The binder covered a largely hydrophobic surface of the bacterial nucleoid-associated protein A9A59_1986, made of an exposed strand edge, a proline-containing stretch and the side of a helix. All structures and binding outcomes here came from computer prediction, not experiment.

Target sequence: MAKGSGNNRYLRRAGGGLPGRSSMGGGNALAQAQELLAKAQAELAAATVEGTAGGGAVRVTMSGEQKILGIRLEPEVVDPDDVEMLQDLIMAAIADATQKAAELQQKSFGAITGGLGLPGLGLG

Starting binder, a 66-residue minibinder: SSKEALESLFLLFEKAVDQGAEFILTEETYERLAEILDEFEEGRDDDEARDKTEEVREKMESFRNN

Modelled complex:
């Protein structure tokens, strides 16, 4: 399998001929990238965020995958004569938690994708 | 409306219970939530709503002393 795919010499023999001196082996870089993504997904599943509303009287805990894990309600927002307010506050806390989970996801995957010059991890 | 809000809260509580969410409630909070659930049951006249409301109530009651 020696015909290097013709990418080594056909372009230009100019000095920039090997910016992709990936030296580290593309196959290993791909496996490392897959492992990092799998690890990030597992960390997100284990991570938690908290959304709040009503000055903290409603708190919703979510996983980084946006699964609702807990709901904390203070009595001051639970008024049988104003159920619309309670609904609004809980939905606001859920929206807040959901946004935080999305930001955590962006940070986790953004750090991996923004920091990787796939397939070349050997940037030095 | 109050009826639409009650239905939305019931669905939200049911979803949270189905996901295994924990409710962190004081005794006073539980009592107020129970009153809301009672109003929901009174506004519904079917066995399915009663069964689902009872499931939600049982889960909330299990957490009220934590």
């Amino acid at each position: 399998m020696a015909k290097g795919s013709g990418n080594n010499r056909y372009l230009r023999r100019a000095g920039g001929g090997l910016p992709g001196r990936s030296s580290m082996g593309g196959g290993n870089a791909l496996a490392q990238a897959q492992e990092l993504l799998a690890k990030a997904q597992a960390e997100l599943a284990a991570a938690t965020v908290e959304g709040t509303a009503g000055g903290g009287a409603v708190r919703v805990t979510m996983s980084g995958e946006q699964k609702i894990l807990g709901i904390r309600l203070e009595p001051e927002v639970v008024d049988p004569d104003d159920v619309e307010m309670l609904q609004d506050l809980i939905m606001a806390a859920i929206a807040d938690a959901t946004q935080k989970a999305a930001e955590l996801q962006q940070k986790s995957f953004g750090a991996i994708t923004g920091g990787l010059g796939l397939p070349g991890l050997g940037l030095g | 409306s109050s009826k639409e809000a009650l239905e939305s809260l019931f669905l939200l509580f049911e979803k949270a219970v189905d996901q295994g969410a924990e409710f962190i409630l004081t005794e006073e909070t539980y009592e107020r939530l129970a009153e809301i659930l009672d109003e929901f049951e009174e506004g519904r006249d079917d066995d399915e709503a009663r069964d689902k409301t009872e499931e939600v109530r049982e889960k909330m009651e299990s957490f009220r002393n934590n």

In the starting model, binder residues 22 to 24 paired with the target strand at L69, I71 and L73. The binder's first helix lay along target V83 to I94, and its second covered P75 to V83.

## Design 1: position 21

The mutation was A to S at position 21, a binder loop site that touched target I68 and L69. Predicted affinity went down. The serine hydrogen-bonded to the I68 backbone but lost alanine's nonpolar contacts, and binder F13 lost target I90. A polar group was probably a poor trade beside these greasy residues.

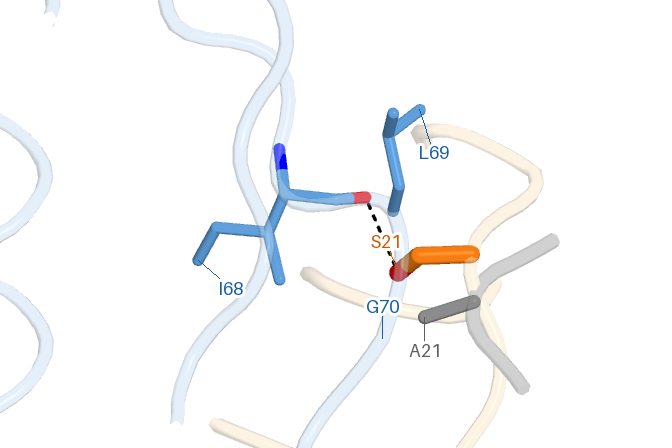
A to S at position 21 near target I68, L69 and G70, with the old side chain gray, the new one orange and target residues blue. Throughout, dashed lines are the polar contacts of just the one model drawn; the text counts only contacts that most of the models share.

## Design 2: position 16

A to E at position 16 replaced a first-helix alanine that grazed target I71. This binder was predicted to stick about as well as the running best, still the starting sequence. The glutamate reached target I68, but binder S8 and A21 lost contacts, so gains and losses may have cancelled. It was not kept.

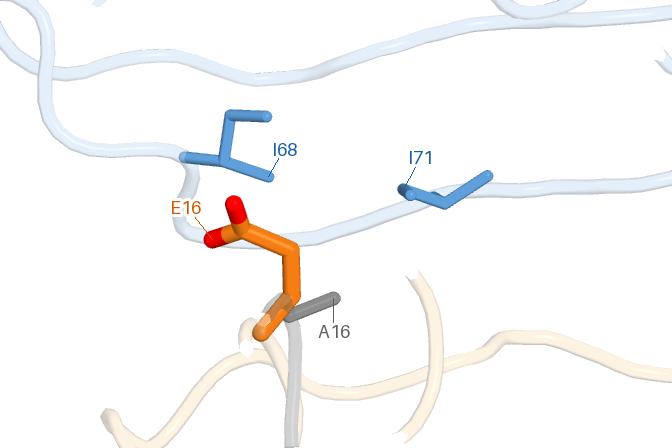
A to E at position 16, with target I68 and I71.

## Design 3: positions 12 and 32

L to I at position 12 came with R to Y at position 32. Binder L12 touched target I90 and I94, while R32 lay against P75 and V78 and hydrogen-bonded to their backbones. Predicted binding fell sharply, and the model could not place the binder reliably. Tyrosine cannot reproduce arginine's flexible reach and multiple hydrogen-bond donors, a plausible cause, though neither mutation was isolated.

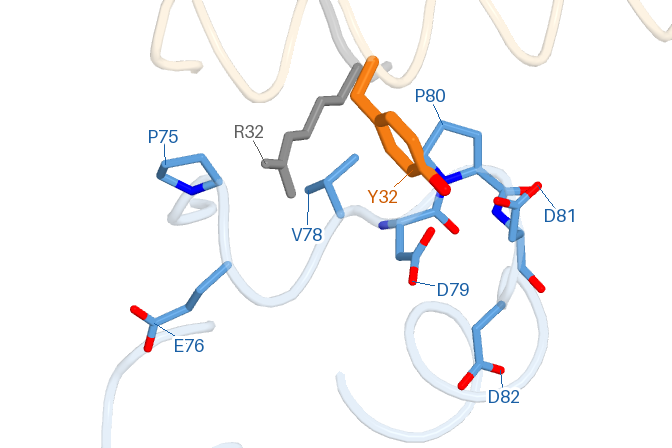
R to Y at position 32, overlaid on the earlier pose near target P75, V78 and P80.

## Design 4: position 29

T to A at position 29 changed a second-helix residue that touched target L73 and P75 and hydrogen-bonded to the L73 backbone. This left a stronger predicted binder, which became the running best. Alanine kept only the P75 contact. Its small size and preference for helices may have outweighed the lost hydrogen bond.

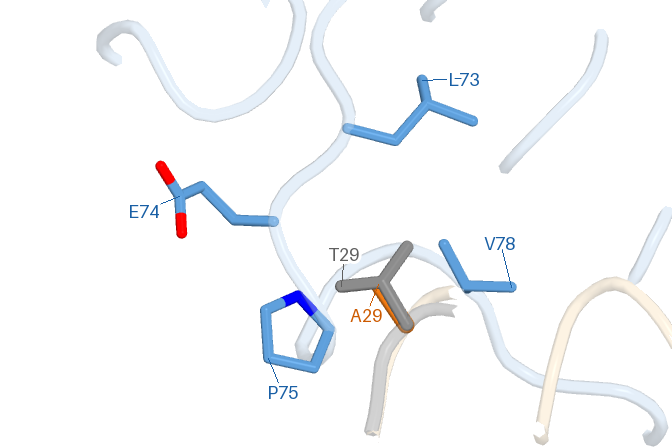
T to A at position 29, with target L73, E74, P75 and V78.

## Design 5: positions 13, 21 and 22

This design combined F to Y at position 13, A to G at position 21 and E to R at position 22. Binder F13 touched target I90, A21 touched I68 and L69, and E22 paired its backbone with L69 and I71. The computed outlook was strongly negative, with no dependable binding arrangement. A buried hydroxyl, a floppier loop or the charge reversal could each have been responsible.

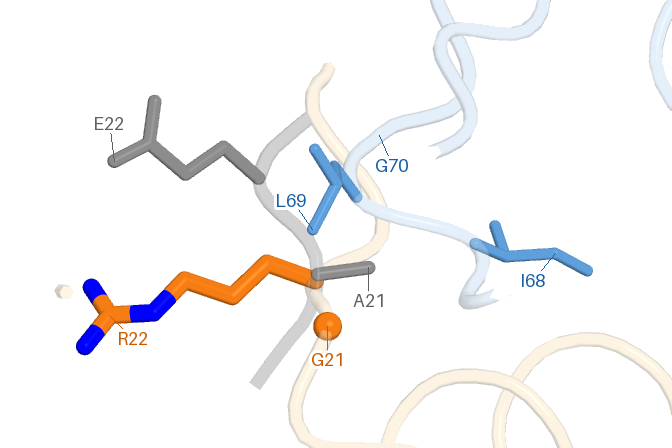
A to G at position 21 and E to R at position 22, with target I68, L69 and G70.

## Design 6: positions 24 and 39

I to H at position 24 accompanied E to M at position 39. Binder I24 paired with the backbone of target I71 and L73 and touched R72, while E39 only brushed P80. Predicted affinity went up, making this the running best. Histidine preserved the strand contacts, and methionine settled against P80. A nonpolar chain should suit that proline ring, although the histidine may also have contributed.

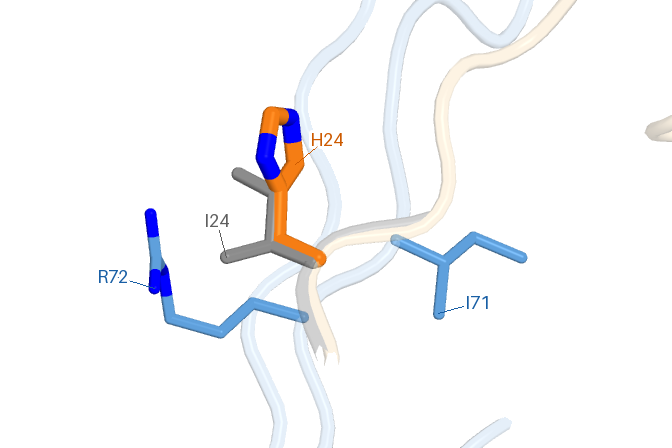
I to H at position 24, with target I71 and R72.

## Design 7: positions 15, 26 and 49

The mutations were K to G at position 15, T to P at position 26 and A to V at position 49. Binder T26, in a loop, grazed target P75, and the others had no lasting target contact. The variant was predicted to stick better than the running best and replaced it. The new proline rested on P75 and binder R32 gained P80, although contacts with target I68, V78 and I94 were lost. Proline may have stiffened the loop, but its share of the gain was not separated out.

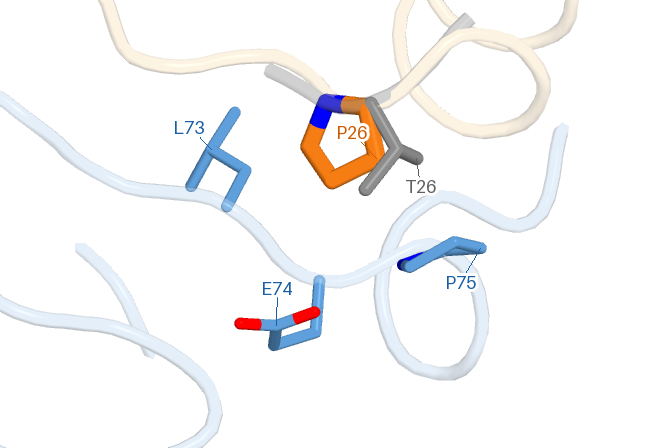
T to P at position 26, with target L73, E74 and P75.

## Design 8: position 29

A to T at position 29 restored the original residue where binder A29 touched target P75. Modelled binding dropped steeply, leaving no trustworthy placement. This agreed with design 4 that alanine suited the site better. The branched threonine perhaps crowded a region that now also held binder P26.

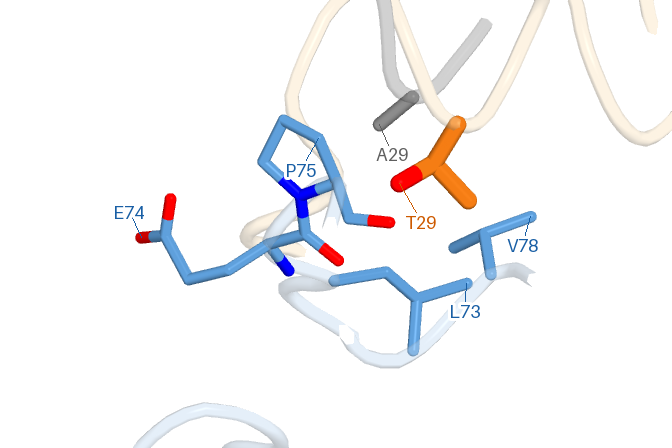
A to T at position 29, overlaid on the earlier pose near target L73, P75 and V78.

## Design 9: positions 12 and 51

L to I at position 12 was paired with D to R at position 51. Binder L12 touched target I90, and D51 had no regular partner on the target. Together they left an equally good predicted binder and were not kept. Isoleucine touched both I90 and M91, preserving the hydrophobic match. That pointed toward the tyrosine as the trouble in design 3, though the background differed.

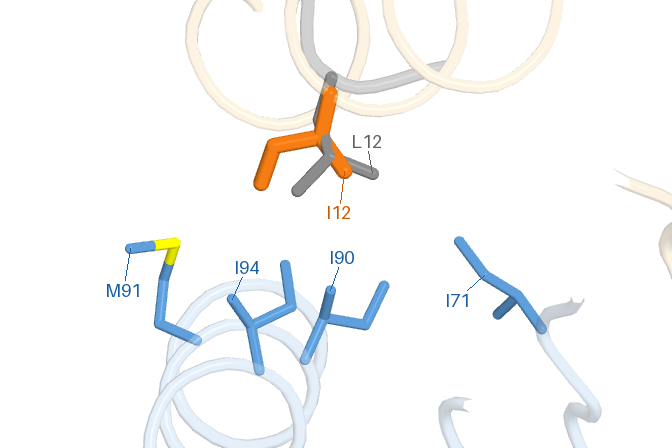
L to I at position 12, with target I71, I90, M91 and I94.

## Design 10: position 5

A to W at position 5 changed a first-helix residue lying against target V83, E84 and Q87. The predicted outlook was strongly negative. Tryptophan still touched E84 and Q87 but lost V83, and binder S1 and S2 lost their backbone hydrogen bonds to E84. The bulky ring probably pried the start of the helix away.

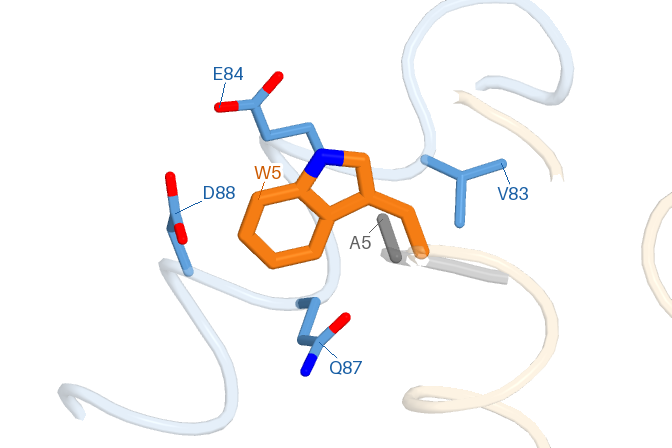
A to W at position 5, with target V83, E84, Q87 and D88.

## Design 11: positions 8, 30 and 56

S to G at position 8 came with Y to F at position 30 and V to I at position 56. Only binder S8 consistently met the target, touching and hydrogen-bonding to Q87. Predicted affinity went down. Glycine hardly reached Q87, and binder L9 lost target V83. Removing the hydroxyl and loosening the helix could explain this, but the other mutations may have mattered.

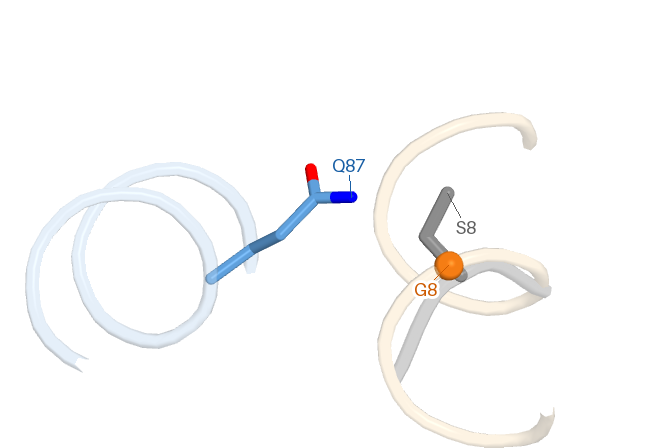
S to G at position 8, with target Q87.

## Design 12: positions 10 and 46

F to L at position 10 joined D to S at position 46, neither site being in regular contact with the target. This binder was expected to stick less well than the running best. The new residues made no steady contact either, yet binder S8, P26 and R32 lost contacts with target Q87, P75 and P80, respectively. An indirect effect through the binder's fold was possible.

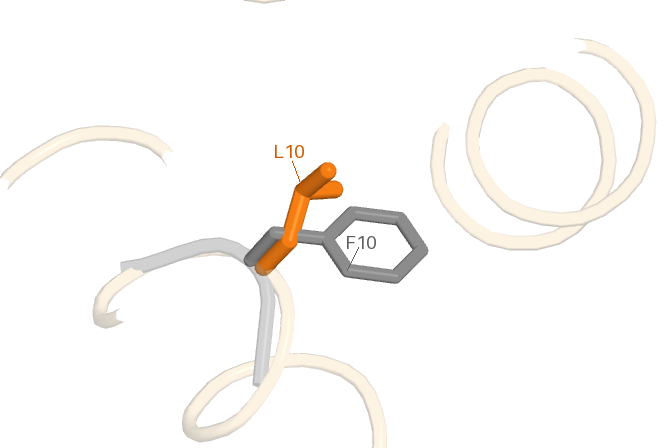
F to L at position 10, with no target residue close enough to draw.

## Design 13: positions 18 and 47

D to E at position 18 and D to E at position 47 lengthened acidic binder residues that lacked stable target contacts. Predicted binding was essentially unchanged, and the running best stayed. Both glutamates kept the same charge and remained off the interface.

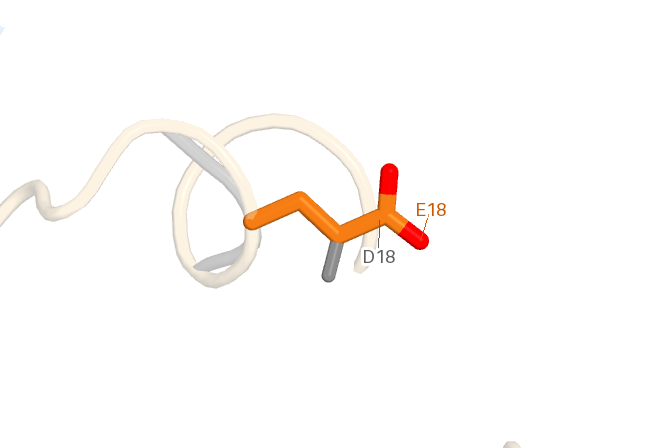
D to E at position 18, with no target residue close enough to draw.

## Design 14: positions 29, 32 and 36

The second helix received A to E at position 29, R to K at position 32 and I to N at position 36. Binder A29 touched target P75, R32 hydrogen-bonded to the P75 backbone and touched V78 and P80, and I36 touched P80 and V83. The result was a much weaker predicted binder that could not be docked convincingly. Polar side chains on a hydrophobic patch and the loss of arginine's guanidinium group were all plausible causes.

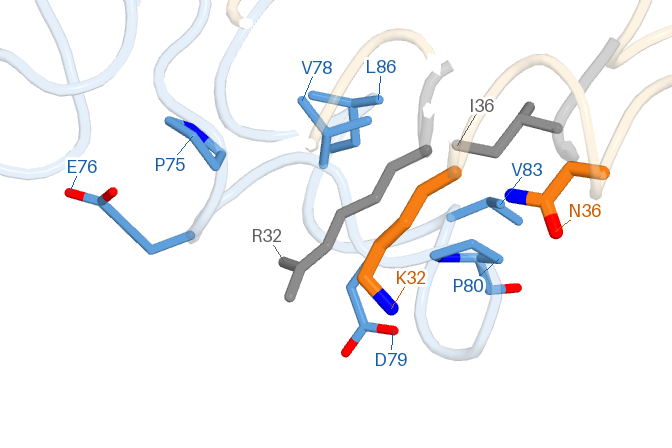
I to N at position 36 and R to K at position 32, overlaid on the earlier pose near target P75, V78, P80 and V83.

## Design 15: position 59

K to V at position 59 changed a third-helix binder residue with no persistent target contact. The computed outlook was neutral, and the mutation was not kept. Valine also stayed clear of the target, which probably explained the indifference.

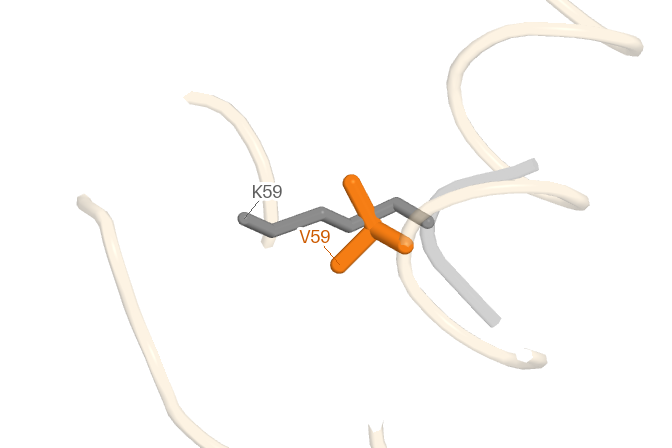
K to V at position 59, with no target residue close enough to draw.

## Design 16: positions 9 and 36

L to Y at position 9 came with I to Y at position 36. Binder L9 touched target V83, L86 and Q87, and I36 touched P80 and V83. Predicted affinity plunged, and no reliable complex emerged. Either ring, or both together, may have overfilled the space around V83.

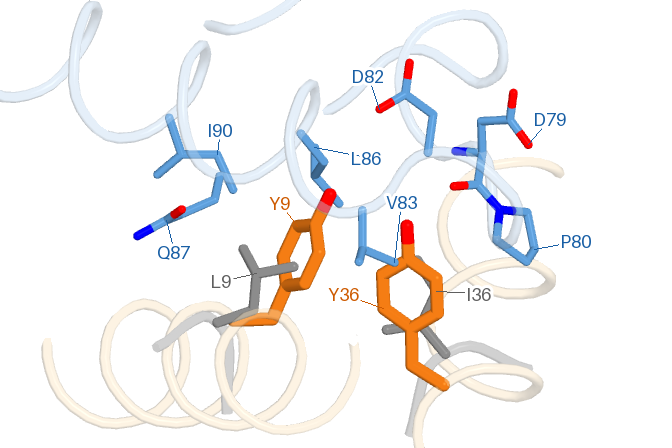
L to Y at position 9 and I to Y at position 36, overlaid on the earlier pose near target P80, V83, L86 and Q87.

## What the predictions favored

Design 7 was the overall best, with a confidently modelled interface and far better predicted binding than the start. It carried G15, H24, P26, A29, M39 and V49.

Final sequence: SSKEALESLFLLFEGAVDQGAEFHLPEEAYERLAEILDMFEEGRDDDEVRDKTEEVREKMESFRNN

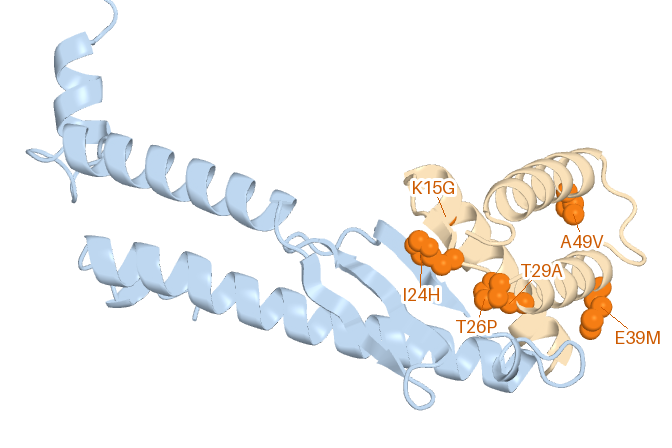
The final complex, with the target pale blue, the binder pale orange and side chains that differ from the start as orange spheres.

The predictions favored keeping binder residues 22 to 24 paired with the target strand, flanked by nonpolar A21, F23 and L25. Against the target helix, they favored a small A5, a hydrogen-bonding S8 and hydrophobic L9, F13 and leucine or isoleucine at 12. Around target P75 and P80, the best design used P26, a small A29, R32 to reach the backbone, and nonpolar I36 and M39.

They disfavored tryptophan at binder position 5, serine at 21 and threonine at 29. Tyrosines at 9, 13, 32 and 36 and polar replacements at 29 and 36 also looked best avoided, though these were tested only in combinations. An extra hydrogen bond did not ensure better predicted binding, and a close nonpolar fit appeared to matter more.